User: The target is the putative thiol:disulfide interchange protein YneN from Algoriphagus machipongonensis.

Target sequence: MLKDKLEDMEGNAFKLSDSEDQKLVVHFWATWCKPCIEELPALEKAELTLEQNNFRVLLVSEETTEEINDFLEKKKIDLESFRYKEALTNLKIYALPTTFVFNEKGEKTFSKTGRINWGSEEEIQEILNLPK

Starting nanobody, numbered sequentially along the chain: DVQLVESGGGLVQAGGSLGLSCAASGTISDSDGLGWYRQAPGKQREMVATSPSVDRLNYADSAKGRFTISRDNAKNTVYLQMNSLKPEDTAVYYCNYGKRISDDFHKLYWGQGTQVTVSS

Reply: All the structures and binding effects discussed here are computed, and none has been measured.

User: What happens if the nanobody's CDR3 takes two substitutions, histidine 106 to tyrosine and lysine 107 to valine?

Reply: This design is predicted to bind more weakly than the starting nanobody, which remains the current lead. The binder's His106 rests against the target's Trp32, Cys33 and Pro35 and forms a backbone hydrogen bond with target Leu96, while Lys107 only grazes target Tyr94 and Ala95. The variant has no reliable binding pose, so its contacts are unknown. Tyrosine may be too long for the histidine's site, but the two substitutions cannot be separated.

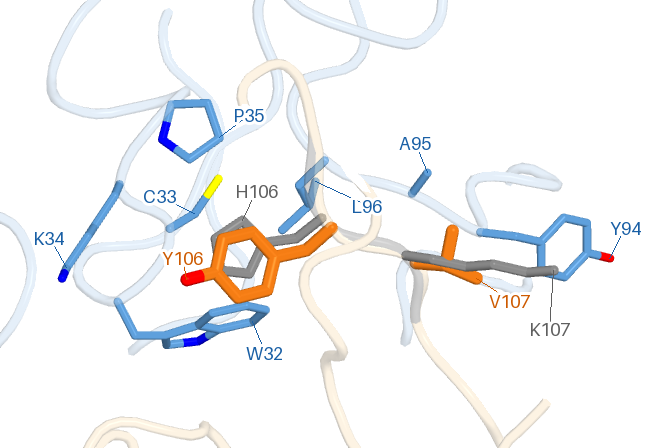
Histidine 106 to tyrosine and lysine 107 to valine near target Trp32, Pro35 and Tyr94, with old side chains in gray, new ones in orange and target residues in blue. Each close-up shows one of several predicted models, with close polar atoms joined by dashes; a bond that most other predictions lack is treated as absent in the text.

User: How about arginine 56 to phenylalanine in CDR2, with glycine 98 to serine in CDR3?

Reply: The pair underperforms the current lead by a wide margin in silico. Binder Arg56 hydrogen-bonds to the side chain and backbone of target Thr31 and forms a salt bridge with Glu67 on a target helix. Phenylalanine can do neither. Binder Gly98 just brushes target Trp32, where serine might cause crowding. No dependable pose emerges, and either substitution could be responsible.

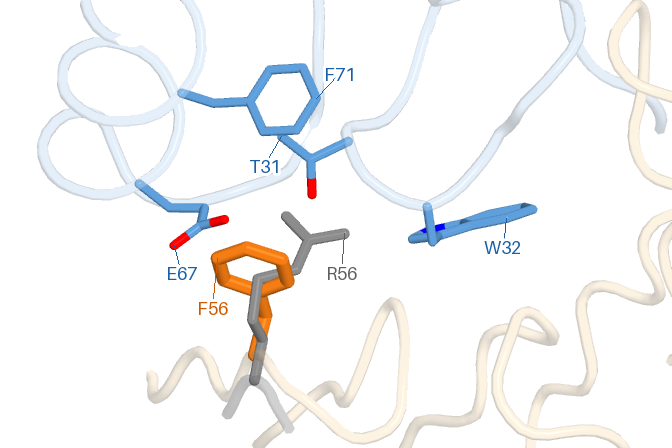
Arginine 56 to phenylalanine, laid onto the earlier design's pose, with target Thr31, Trp32, Glu67 and Phe71.

User: And histidine 106 to tyrosine, this time with lysine 107 to alanine?

Reply: Predicted binding is again weaker than the current lead's, and the binder cannot be placed with confidence. Tyrosine is common to both designs and replaces a residue in close contact with target Trp32, Cys33 and Pro35, which makes it the likelier cause. Both also remove binder Lys107, however, so the lysine could matter more than its faint contacts suggest.

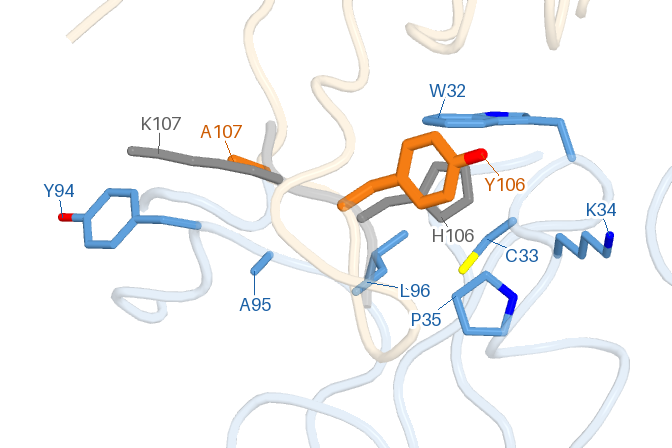
Histidine 106 to tyrosine and lysine 107 to alanine, with target Trp32, Cys33, Pro35 and Tyr94.

User: What do asparagine 58 to arginine in CDR2 and phenylalanine 105 to tyrosine in CDR3 do?

Reply: Together they underperform the current lead in silico. Binder Asn58 lies against target Glu67, and Phe105 against target Ala95. Arginine offers a charge complementary to the glutamate but is much longer than asparagine, while tyrosine adds a hydroxyl near a largely nonpolar surface. Either could fit poorly, and the modelled pose is too uncertain to tell.

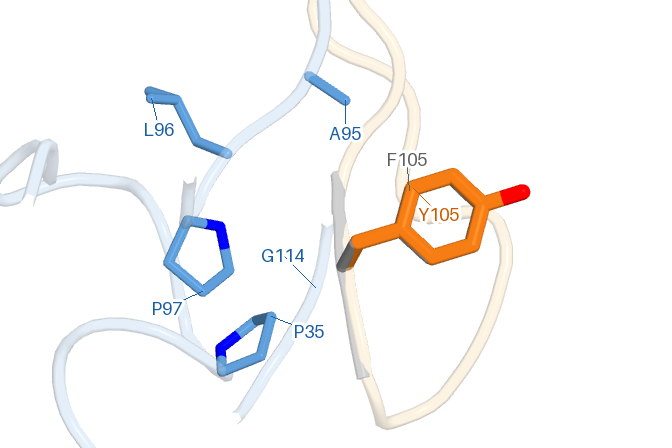
Phenylalanine 105 to tyrosine, with target Pro35, Ala95, Leu96, Pro97 and Gly114.

User: What about serine 31 to glycine, in CDR1?

Reply: That design is predicted to bind much more tightly and becomes the current lead. The contacts do not explain the gain. Binder residue 31 only skims target Trp32 both before and after, and elsewhere binder Leu108 loses its packing against target Ala95. Glycine can adopt backbone angles that are difficult for other residues, so it may let CDR1 settle into a more suitable shape, though that is only an inference.

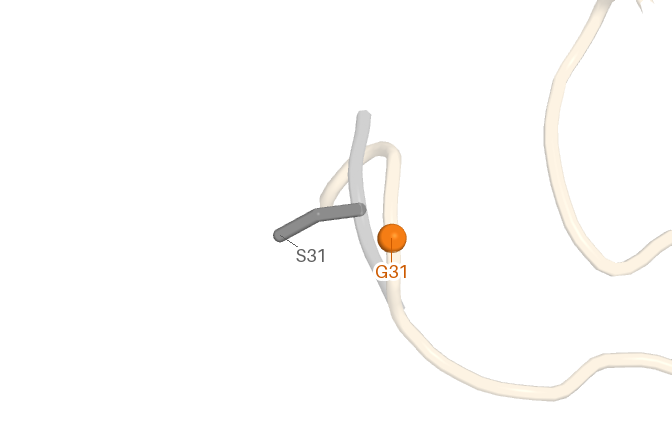
Serine 31 to glycine, with no target residue close enough to be drawn.

User: With Gly31 in place, what does leucine 108 to asparagine in CDR3 do?

Reply: It falls far short of the current lead in silico. Binder Leu108 nestles against Trp32 and Tyr94, aromatic residues on two target loops, and its backbone hydrogen-bonds to that of Tyr94. With asparagine there is no trustworthy pose. The two side chains are similar in size, which points to polarity: an amide would probably give up water there without finding good hydrogen-bond partners.

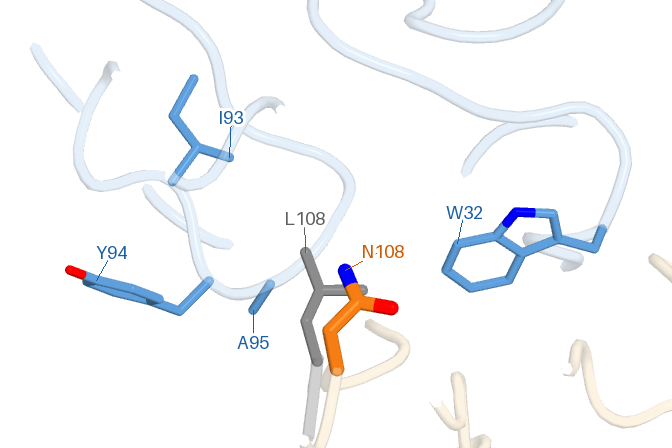
Leucine 108 to asparagine, with target Trp32, Ile93, Tyr94 and Ala95.

User: How does histidine 106 to isoleucine fare?

Reply: The prediction is for weaker binding than the current lead's. Binder Ile106 keeps the histidine's contacts with target Trp32, Cys33 and Pro35, along with the backbone hydrogen bond to Leu96, so no lost contact accounts for the drop. Histidine's small, flat ring may suit this site better than either branched isoleucine or the larger tyrosine.

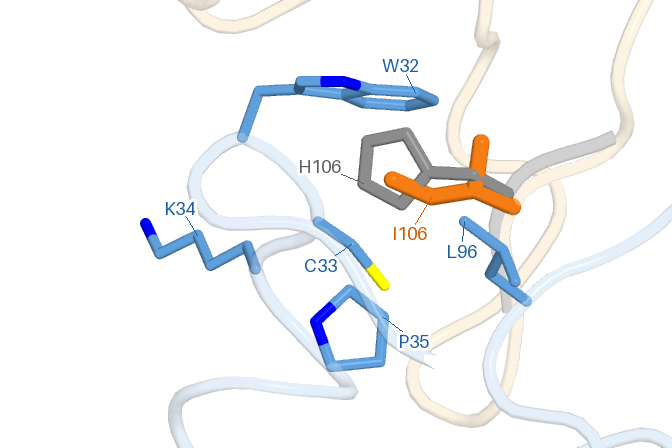
Histidine 106 to isoleucine, with target Trp32, Cys33, Pro35 and Leu96.

User: And arginine 100 to glutamine, also in CDR3?

Reply: This design underperforms the current lead in silico. Binder Arg100 lies against Lys34 on a target helix, even though both are positively charged. Glutamine removes that repulsion, but it makes only glancing contact with target Lys34 and Pro35. The packing from arginine's long side chain seems to be worth more than the nearby like charge costs.

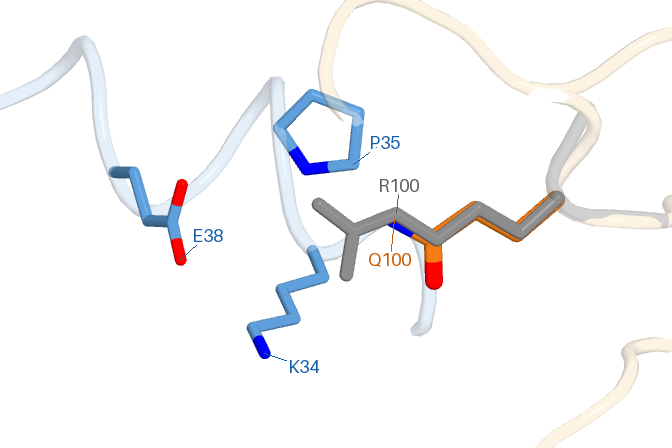
Arginine 100 to glutamine, with target Lys34, Pro35 and Glu38.

User: What follows from aspartate 103 to asparagine together with phenylalanine 105 to arginine?

Reply: Binding is predicted to be much weaker than for the current lead. In that design, binder Asp103 hydrogen-bonds through its backbone to target Arg115, and Phe105 sits loosely beside target Pro35, Ala95, Leu96, Pro97 and Gly114. The variant yields no convincing pose. It removes a negative charge near Arg115 and puts a positive one by a mostly nonpolar patch. Either could be costly, and this design does not distinguish them.

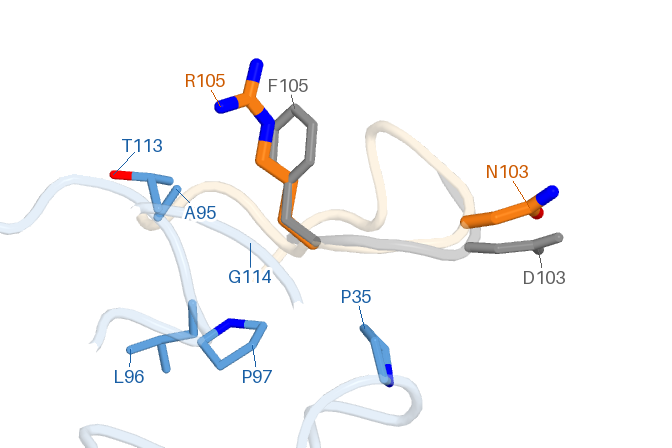
Phenylalanine 105 to arginine and aspartate 103 to asparagine, with target Pro35, Ala95, Leu96 and Gly114.

User: What if the only substitution is arginine 56 to glycine?

Reply: In silico, it does far worse than the current lead, and its pose is unresolved. Glycine has no side chain to replace the salt bridge between binder Arg56 and target Glu67, and it may also loosen CDR2. Since nothing else changes, this is direct evidence that the predictions depend on the arginine.

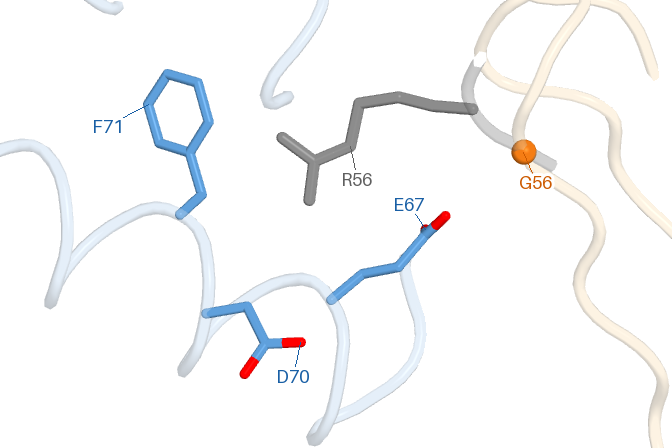
Arginine 56 to glycine, with target Glu67, Asp70 and Phe71.

User: And asparagine 58 to lysine?

Reply: This design is expected to bind far more weakly than the current lead. Binder Asn58 touches target Glu67, with Glu63 nearby, so a positive charge looks attractive, yet no credible pose is found. Taken with the earlier arginine design, this suggests that long, basic side chains fit badly at position 58, whatever the surrounding charge.

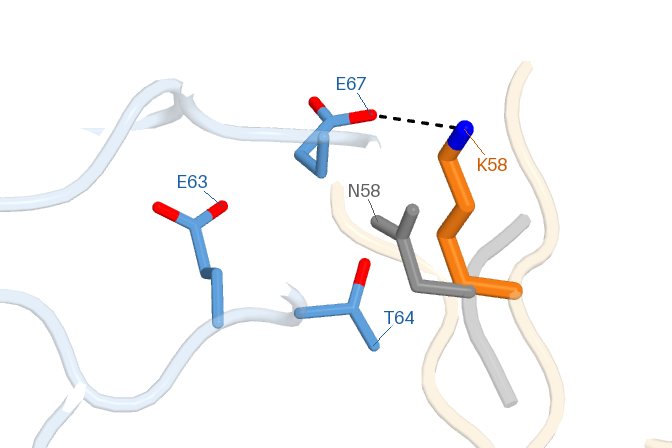
Asparagine 58 to lysine, with target Glu63, Thr64 and Glu67.

User: What about arginine 56 to glutamate, combined with asparagine 58 to serine?

Reply: The combination underperforms heavily in silico against the current lead and leaves the pose undetermined. Glutamate at binder position 56 would turn the salt bridge with target Glu67 into a repulsion, and the smaller serine may lose Asn58's contact with the same residue. The result agrees with the other designs lacking Arg56, but it says little about serine alone.

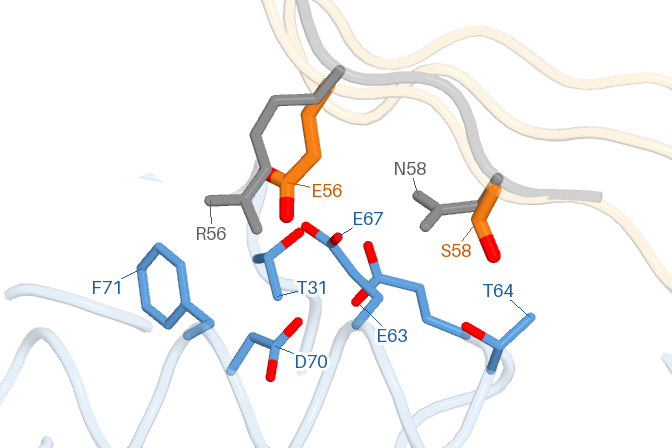
Arginine 56 to glutamate and asparagine 58 to serine, laid onto the earlier design's pose, with target Thr31, Glu63, Thr64 and Glu67.

User: How does glycine 98 to glutamate compare?

Reply: It is predicted to bind much more weakly than the current lead, with no well-defined pose. Binder Gly98 has only a light contact with target Trp32, so little direct interaction is at stake. More plausibly, a side chain here crowds the tryptophan or distorts the base of CDR3. The earlier design containing Ser98 is consistent with that, though it also lacks Arg56.

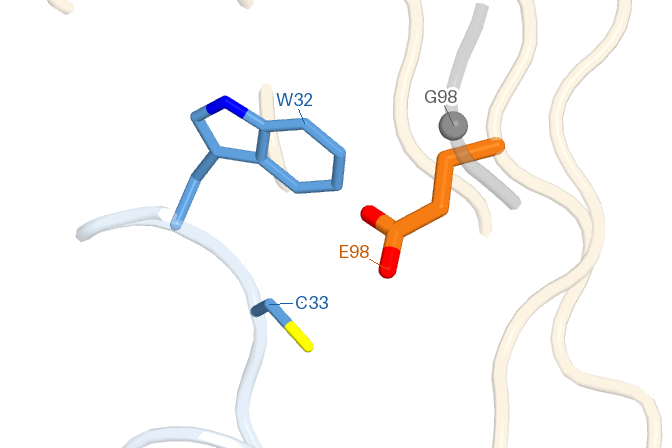
Glycine 98 to glutamate, with target Trp32 and Cys33.

User: What do asparagine 58 to aspartate and phenylalanine 105 to methionine do together?

Reply: They outperform the current lead in silico, so this design takes its place. Where binder Asn58 simply lay against target Glu67, Asp58 keeps that contact, touches target Thr64 and hydrogen-bonds to both its side chain and its backbone. This comes despite the like charge of Glu67. Binder Met105 settles against target Thr113 and Gly114, whereas phenylalanine made only loose contacts. Lys64 in the binder's framework also gains a salt bridge with target Glu66. A short hydrogen-bond acceptor and a flexible nonpolar chain both look well suited to their sites, but neither can be credited separately.

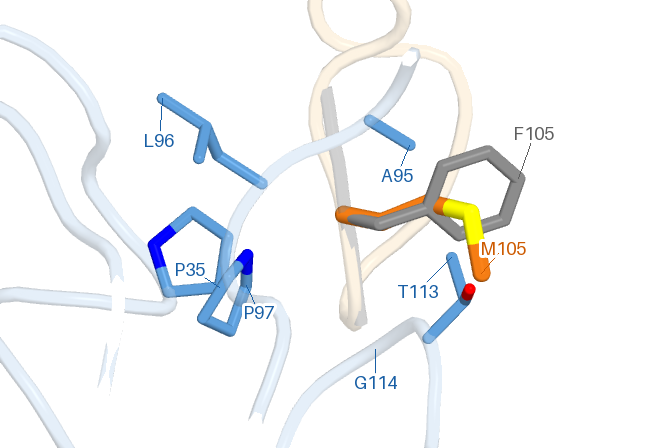
Phenylalanine 105 to methionine, with target Ala95, Pro97, Thr113 and Gly114.

User: And on that background, leucine 108 to phenylalanine?

Reply: Tighter binding is predicted, making this the current lead. Binder Phe108 retains leucine's contacts with target Trp32 and Tyr94 and the backbone hydrogen bond to Tyr94, and it also reaches target Ala95 and Leu96. The larger ring probably fills this hydrophobic site more completely, which fits the poor showing of polar asparagine here.

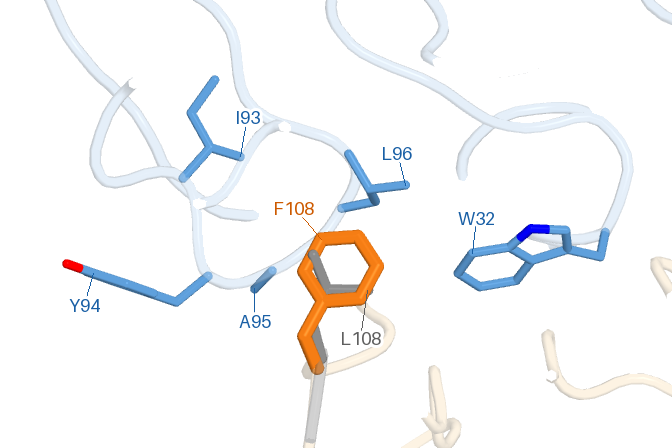
Leucine 108 to phenylalanine, with target Trp32, Tyr94, Ala95 and Leu96.

User: Which design comes out best overall?

Reply: The one combining serine 31 to glycine, asparagine 58 to aspartate, phenylalanine 105 to methionine and leucine 108 to phenylalanine. It is predicted to bind much more tightly than the starting nanobody, and its interface is modelled with confidence.

Final sequence: DVQLVESGGGLVQAGGSLGLSCAASGTISDGDGLGWYRQAPGKQREMVATSPSVDRLDYADSAKGRFTISRDNAKNTVYLQMNSLKPEDTAVYYCNYGKRISDDMHKFYWGQGTQVTVSS

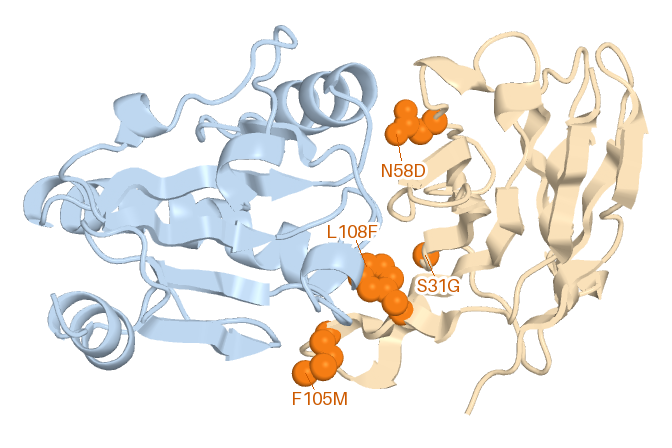
The whole final complex, with the target in pale blue, the binder in pale orange and the side chains that differ from the start as orange spheres.

User: So what does this target want from a binder?

Reply: The predictions favor a CDR3 that fits closely around the target's Trp32 and its loop from Tyr94 to Leu96. That means a large hydrophobic residue at binder position 108, preferably phenylalanine, and histidine at 106, both also making backbone hydrogen bonds to that loop. Binder Arg100 lies against target Lys34, and Asp104 pairs its backbone with target Arg115. Glycine is preferred at binder positions 31 and 98, perhaps for loop shape or space.

In CDR2, they favor Arg56 for its salt bridge to target Glu67. A short Asp58 bonding to target Thr64 is favored together with a flexible Met105 in CDR3, with support only as a pair. The binder's framework contributes too, though it is untested by substitution: Tyr37 meets target Glu62, Gln44 and Arg45 meet Glu86, Ala87 and Asn90, Lys64 meets Glu66, and Trp110 meets Thr89.

The predictions argue against removing binder Arg56, replacing His106, shortening Arg100, or placing a polar residue at 108, glutamate at 98 or a long basic residue at 58. Charge matching alone is a poor guide here, since the best design keeps like charges near its Asp58 and Arg100, where fit and hydrogen bonding appear to count for more.